# Substitutions in a minibinder against a bacterial sensory transduction regulator

The starting design, a 92-residue minibinder, lay with helices 1 and 3 against the strands and adjoining loops of a bacterial sensory transduction regulator.

Target sequence: MDKNEVLEKLEVLGFDIEEVPDFGYIFKFEGLTLLYMPDDDEDFLRFAAPNVFDVTDENRAFVLEVVNETNLTIKYSKVCAYGEQVWVFYEYRMFGGELEDIIEHSLYLLRATVALFHRKVEGSDIEVNENYDEKGEES

Starting design: DDDDDDDDDFDKKLLILQLASKLFKILKEEGVDLRDVDLGDNPEDMEKLDSIIKKVVKKAKKDSSFFKNGDAEDLYDALKNTFFTILELKER

Backbone model:
Amino acid sequence: MDKNEVLEKLEVLGFDIEEVPDFGYIFKFEGLTLLYMPDDDEDFLRFAAPNVFDVTDENRAFVLEVVNETNLTIKYSKVCAYGEQVWVFYEYRMFGGELEDIIEHSLYLLRATVALFHRKVEGSDIEVNENYDEKGEES
Amino acid sequence: DDDDDDDDDFDKKLLILQLASKLFKILKEEGVDLRDVDLGDNPEDMEKLDSIIKKVVKKAKKDSSFFKNGDAEDLYDALKNTFFTILELKER
Repeated sequence: MDKNEVLEKLEVLGFDIEEVPDFGYIFKFEGLTLLYMPDDDEDFLRFAAPNVFDVTDENRAFVLEVVNETNLTIKYSKVCAYGEQVWVFYEYRMFGGELEDIIEHSLYLLRATVALFHRKVEGSDIEVNENYDEKGEES
Repeated sequence: DDDDDDDDDFDKKLLILQLASKLFKILKEEGVDLRDVDLGDNPEDMEKLDSIIKKVVKKAKKDSSFFKNGDAEDLYDALKNTFFTILELKER
């Protein structure tokens, strides 16, 4: 996919885009910070929500469980834990279709995926588990 | 008309990503093999990386009115964590 065509469509959609040299292009979408990441494979369109959650040694096992549960639930997007951060990606192979429609769907699916991940991570009470120390129990 | 708290998150992520881009450029210019950094196999290389990160953070705080009152420790941690995340992304 020609990155200039994608950037033009994003600007027509009303986004204020800032370049991050060599990484991509960052913009706001409905309360999210999103990143357009041109792929080396020009057939692919790739967007990301960078750093939507912090991973620590204490929460890593739990966060990975939530990442897996979210990925089992959602289609198109993928939630990834990289080092000490959670990122969400939307990747789409262009087979035709309307670029504007695909861009809009990718952005809304990213928002839905981030919201679902946050709901699962908060509904699991991860801070409560860290404070809830039943040291005599299973561990 | 500027009560957009979302702008703070965007501005911080933009700055952090821009600084990470600079950090990768500096390491390339100094001939550092990013695979050696990713493996974390030499304490001296990790100390060199840490020194470079601190210099980048110090310059960013000096050059940016956005961070004139910013917490230096938070920026250092954010940049370091983001750098290693992107390093893992680039290995894919």

On helix 1, binder F10 rested against target E18, I26, F27, K28 and T33. On helix 3, binder T85 and L89 covered target Y82 and W87. Both helices met target F23.

All structures and binding changes here were computed, not measured. Each design was built on the best so far, called the reference, and compared with it. Residues belong to the binder unless marked as the target's.

## 1. F10→I + S21→E

F10→I + S21→E ranked far worse than the starting design. F10 had filled the patch around target I26, while S21 had touched target F23 and hydrogen-bonded to the backbone of target P21. The new complex could not be placed reliably, so neither substitution could be singled out.

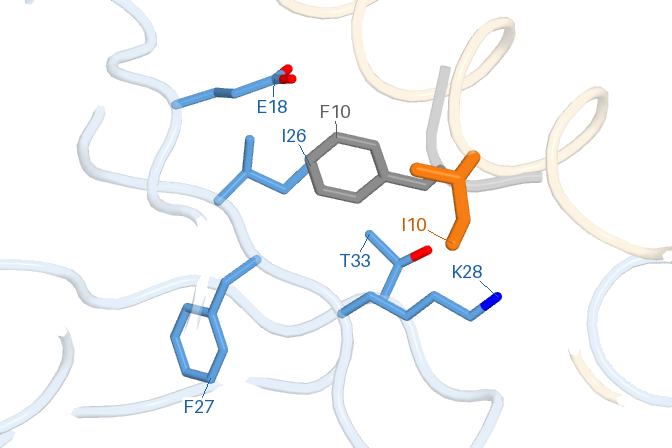
F10→I beside target E18, I26, F27, K28 and T33, with the old side chain gray, the new one orange and target residues blue. Only one of the repeated predictions is pictured each time, with dashes for its possible hydrogen bonds; only those that persist from model to model count as bonds in the text.

## 2. N81→Q

N81→Q left predicted binding essentially unchanged. Asparagine had touched target E84. The longer glutamine also reached target G83 and Q85 and hydrogen-bonded to the backbone of target E84, but this wider contact brought no clear advantage, and N81 stayed.

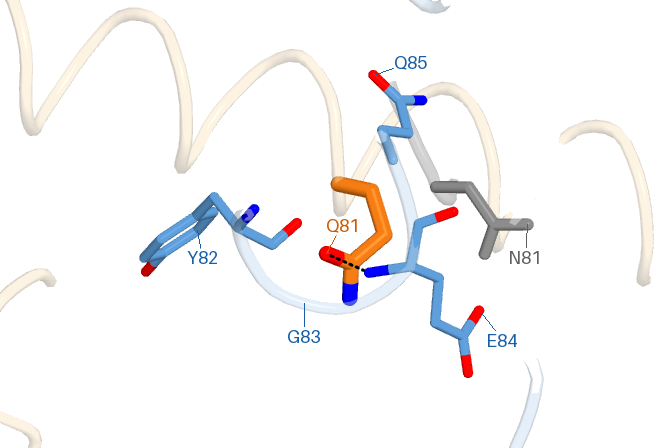
N81→Q with target Y82, G83, E84 and Q85.

## 3. L14→K + F24→Y

L14→K + F24→Y was predicted to strengthen binding and became the reference. Lysine kept leucine's contacts with target E18 and I26 and added a salt bridge to that glutamate, a natural fit for a long chain with a charged tip. Tyrosine stayed against target F23 and extended to target D22. Nearby, Q18 gained contact with target V20 and a hydrogen bond to the backbone of target E19. Either substitution could have supplied the gain.

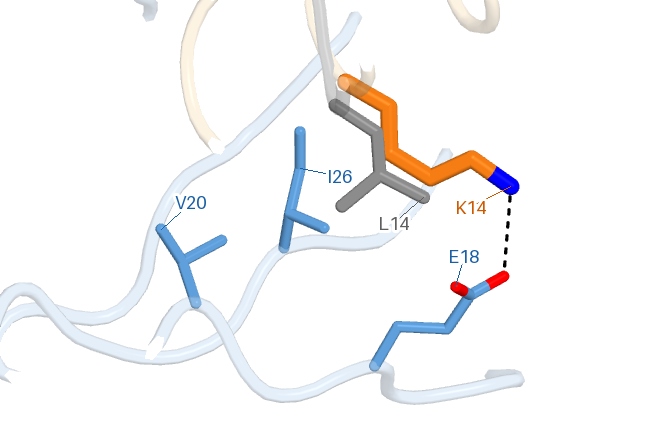
L14→K with target E18, V20 and I26.

## 4. D6→N + F10→Q

D6→N + F10→Q ranked lower than the reference. Glutamine gave up the ring's contacts with target I26, F27 and K28, lying instead against target L32 and hydrogen-bonding to target T33. Position 6 drew back from target G31, and D11 replaced D7 as the partner of target K28. The new hydrogen bonds probably failed to repay the lost aromatic packing, though F10→Q was not tested alone.

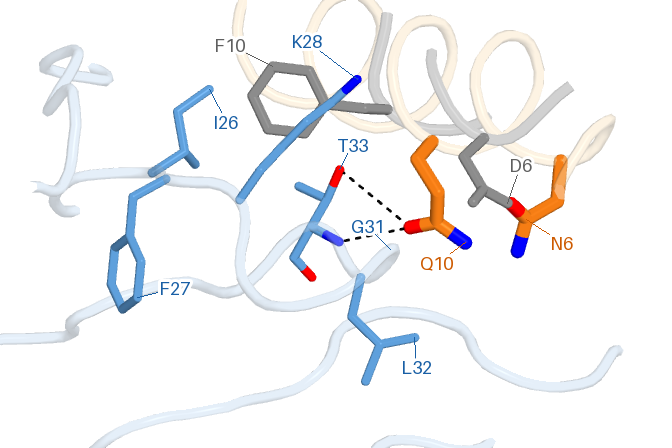
D6→N + F10→Q with target I26, F27, K28, G31, L32 and T33.

## 5. D7→K + R92→E

D7→K + R92→E was expected to be a weaker binder and was dropped. Lysine put a positive charge near target K28, removing the salt bridge D7 had made. Glutamate at 92 escaped arginine's like-charge approach to target K78 and paired with target R46, but forfeited a hydrogen bond to target Y82 and a salt bridge to target E91. Either reversal could have been costly.

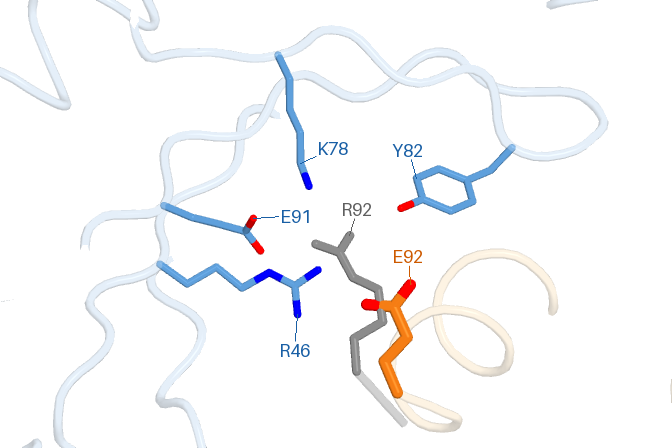
R92→E with target R46, K78, Y82 and E91.

## 6. F10→Y + K90→H

F10→Y + K90→H ranked level with the reference and was not kept. Tyrosine covered target I26, F27, K28 and T33 as phenylalanine had. Histidine, like lysine, lay against target F23 and hydrogen-bonded to the backbone of target D22. Preserving both roles likely explained the tolerance.

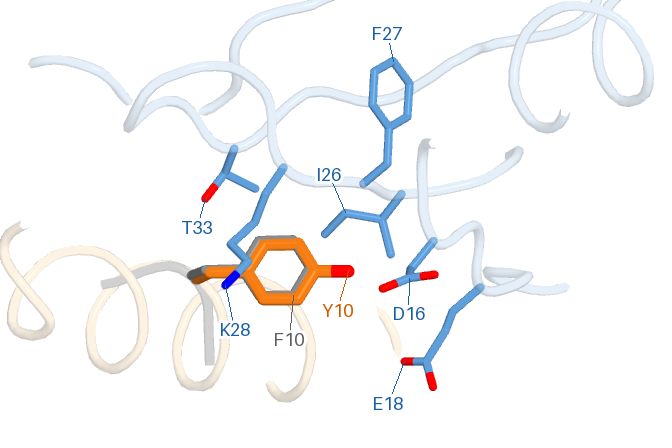
F10→Y with target D16, E18, I26, F27, K28 and T33.

## 7. E88→M

E88→M ranked higher and was carried forward. In the reference, glutamate only grazed target Y82, whereas methionine settled against it, and L89 lost its own contact there. A flexible, nonpolar side chain plausibly suited the aromatic ring better than a carboxylate did. N81 also gained hydrogen bonds to the side chain and backbone of target E84.

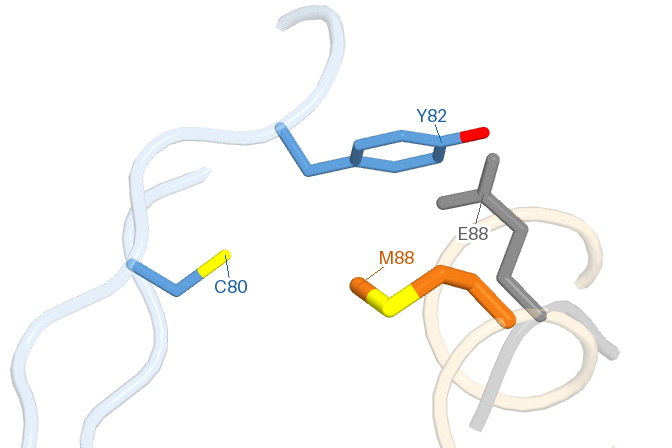
E88→M with target C80 and Y82.

## 8. L15→N + Q18→L

L15→N + Q18→L was expected to be a stronger binder and took over as the reference. Leucine at 18 remained against target V20 but lacked glutamine's hydrogen bond to the backbone of target E19. Neither residue at 15 engaged the target consistently. A nonpolar partner may have suited that valine better, but the substitutions were never separated. An unfavorable approach of D77 to target E84 also disappeared.

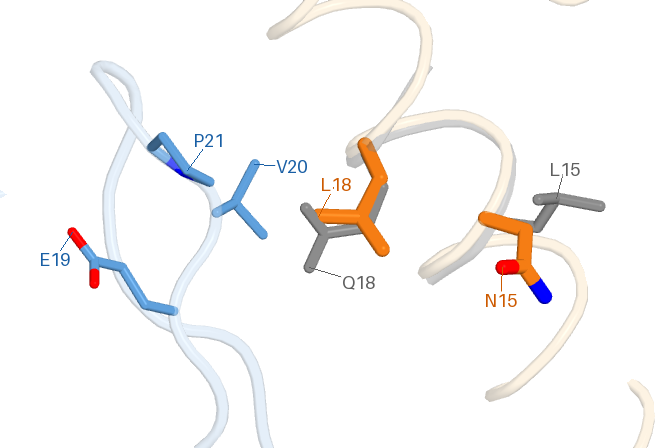
L15→N + Q18→L with target E19, V20 and P21.

## 9. D9→E + I86→V

With D9→E + I86→V, the ranking hardly moved, so the reference stood. Glutamate lost aspartate's hydrogen bond to target T33. The smaller valine still met target F23 and W87 but no longer reached target M37. These losses may have been minor, or offset by a new contact between L17 and target P50.

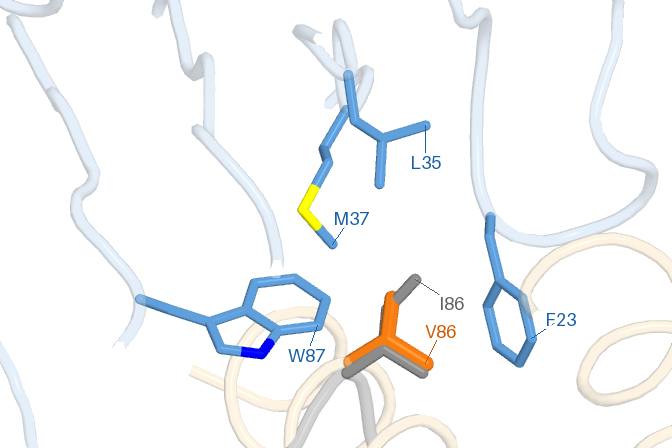
I86→V with target F23, L35, M37 and W87.

## 10. I52→T

I52→T made no appreciable difference to predicted binding and was set aside. Position 52 lay on helix 2, where neither isoleucine nor the more polar threonine made lasting contact with the target.

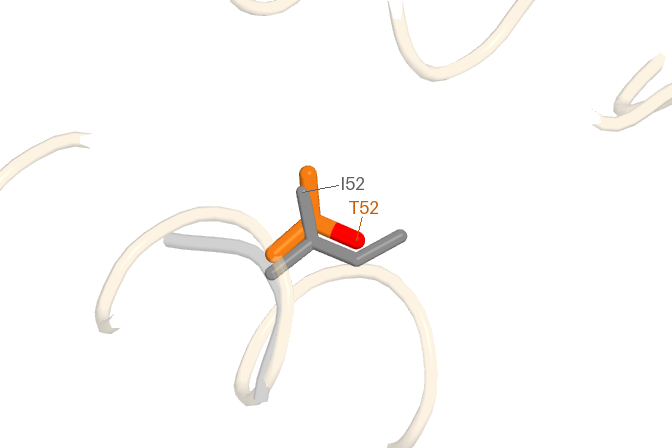
I52→T, with no target residue near enough to draw.

## 11. K62→E + K90→Q

K62→E + K90→Q was predicted to weaken binding greatly and was discarded. Position 62, on helix 2, was off the interface before and after. Glutamine at 90 lost lysine's contact with target F23 and its hydrogen bond to the backbone of target D22. Helix 3 appeared to shift: F84 and L87 met the target, while N81 lost its hydrogen bonds to target E84.

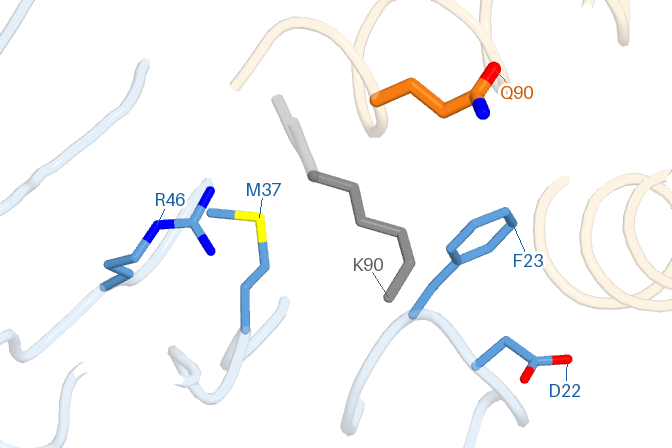
K90→Q with target D22, F23, M37 and R46.

## 12. K90→Q

K90→Q alone also ranked far lower, so it was sufficient for the previous drop, and K90 stayed. Position 90 again let go of target D22 and F23, with similar changes along helix 3. Because histidine had been tolerated alongside F10→Y, lysine itself seemed unnecessary. What probably mattered was holding both target residues, which glutamine failed to do despite being a hydrogen-bond donor.

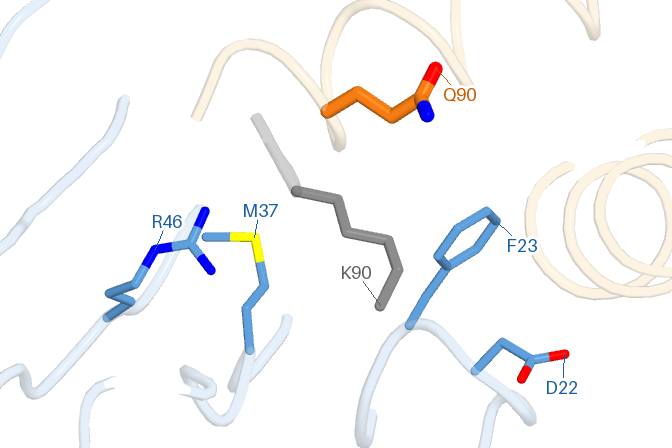
K90→Q with target D22, F23, M37 and R46.

## 13. E91→S

E91→S ranked about the same as the reference and was not adopted. Neither side chain at this end of helix 3 held on to the target. Elsewhere, T82 gained contact with target W87 and K14 lost some packing against target E18, with no evident net effect.

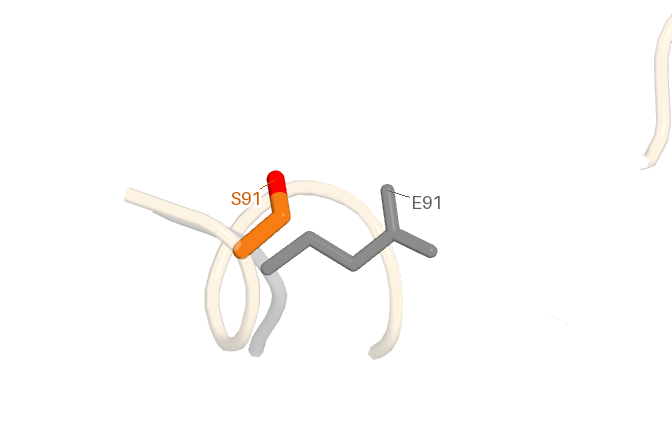
E91→S, with no target residue within drawing range.

## 14. D6→Q + T82→G

For D6→Q + T82→G, the model predicted much weaker binding, and the reference was retained. D6 had only brushed target G31, and glutamine made no persistent contact. Glycine removed the hydrogen bond from T82 to target Q85 and, as a poor helix former, may have loosened helix 3. That made T82→G the likelier cause, though it was not isolated.

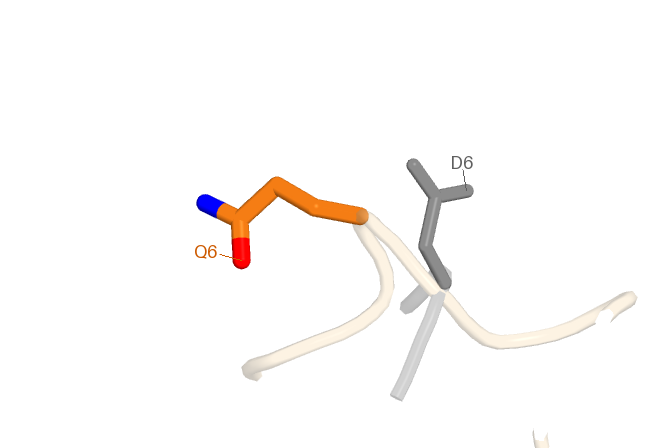
D6→Q, with the old binder laid onto the new pose and no target residue near enough to draw.

## 15. K25→Q

K25→Q was predicted to leave binding much as it was, and lysine was kept. Its salt bridge with target D22 became a hydrogen bond from glutamine, suggesting that a neutral polar partner served about as well there.

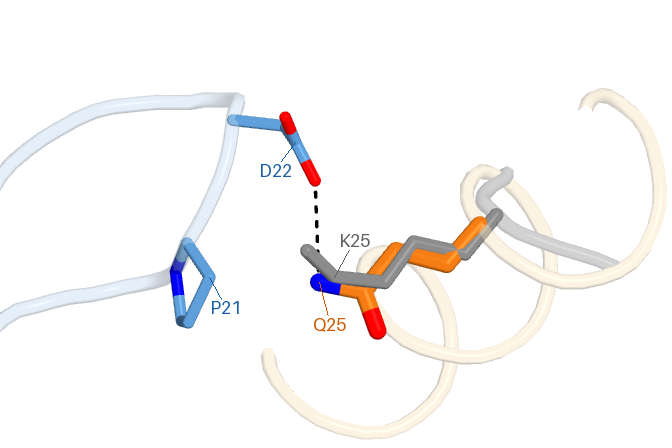
K25→Q with target P21 and D22.

## 16. L18→F + F83→K

L18→F + F83→K ranked much worse and was rejected. Phenylalanine at 18 kept contact with target V20 and added target E19, while lysine at 83 abandoned the old ring's contact with target F23. S21 lost its packing against target P21, and N81 its hydrogen bonds to target E84. Losing aromatic cover of target F23 was a plausible cause, but the extra bulk at 18 could also have contributed.

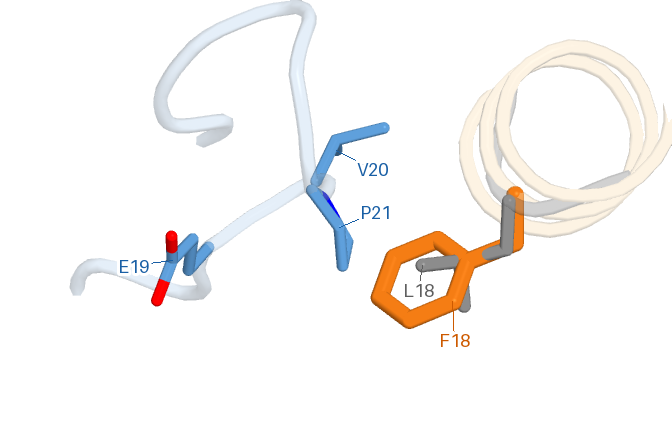
L18→F with target E19, V20 and P21.

## The final design and what the target wants

The best design overall was design 8, carrying L14→K + L15→N + Q18→L + F24→Y + E88→M. It ranked far higher than the start, with a confidently predicted interface.

Final design: DDDDDDDDDFDKKKNILLLASKLYKILKEEGVDLRDVDLGDNPEDMEKLDSIIKKVVKKAKKDSSFFKNGDAEDLYDALKNTFFTILMLKER

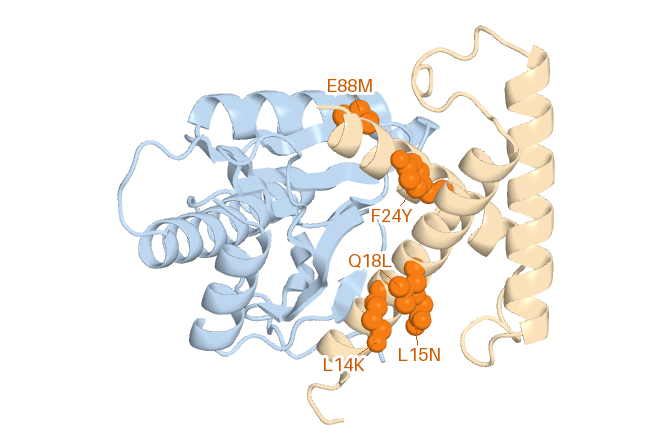
The whole final complex, with the target pale blue, the binder pale orange and side chains changed from the start as orange spheres.

On helix 1, the predictions favored an aromatic residue at 10, F or Y, over the patch around target I26. They also favored K14 beside target E18 and I26, Y24 beside target D22 and F23, and L18 against target V20, although each arrived as part of a pair.

On helix 3, they favored nonpolar M88 against target Y82, the only gain traced to a single substitution. Position 90 appeared to need a side chain that both lay against target F23 and hydrogen-bonded to the backbone of target D22, as K and H did. F83 and I86 added nonpolar cover of target F23, while T85 and L89 covered target W87. Positions 25, 52, 81 and 91 tolerated the replacements tried.

The clearest thing to avoid was glutamine at 90. On the less certain evidence of paired substitutions, the predictions also favored keeping the ring at 10, S21, T82 and F83, and leaving the charges of D7 and R92 unreversed.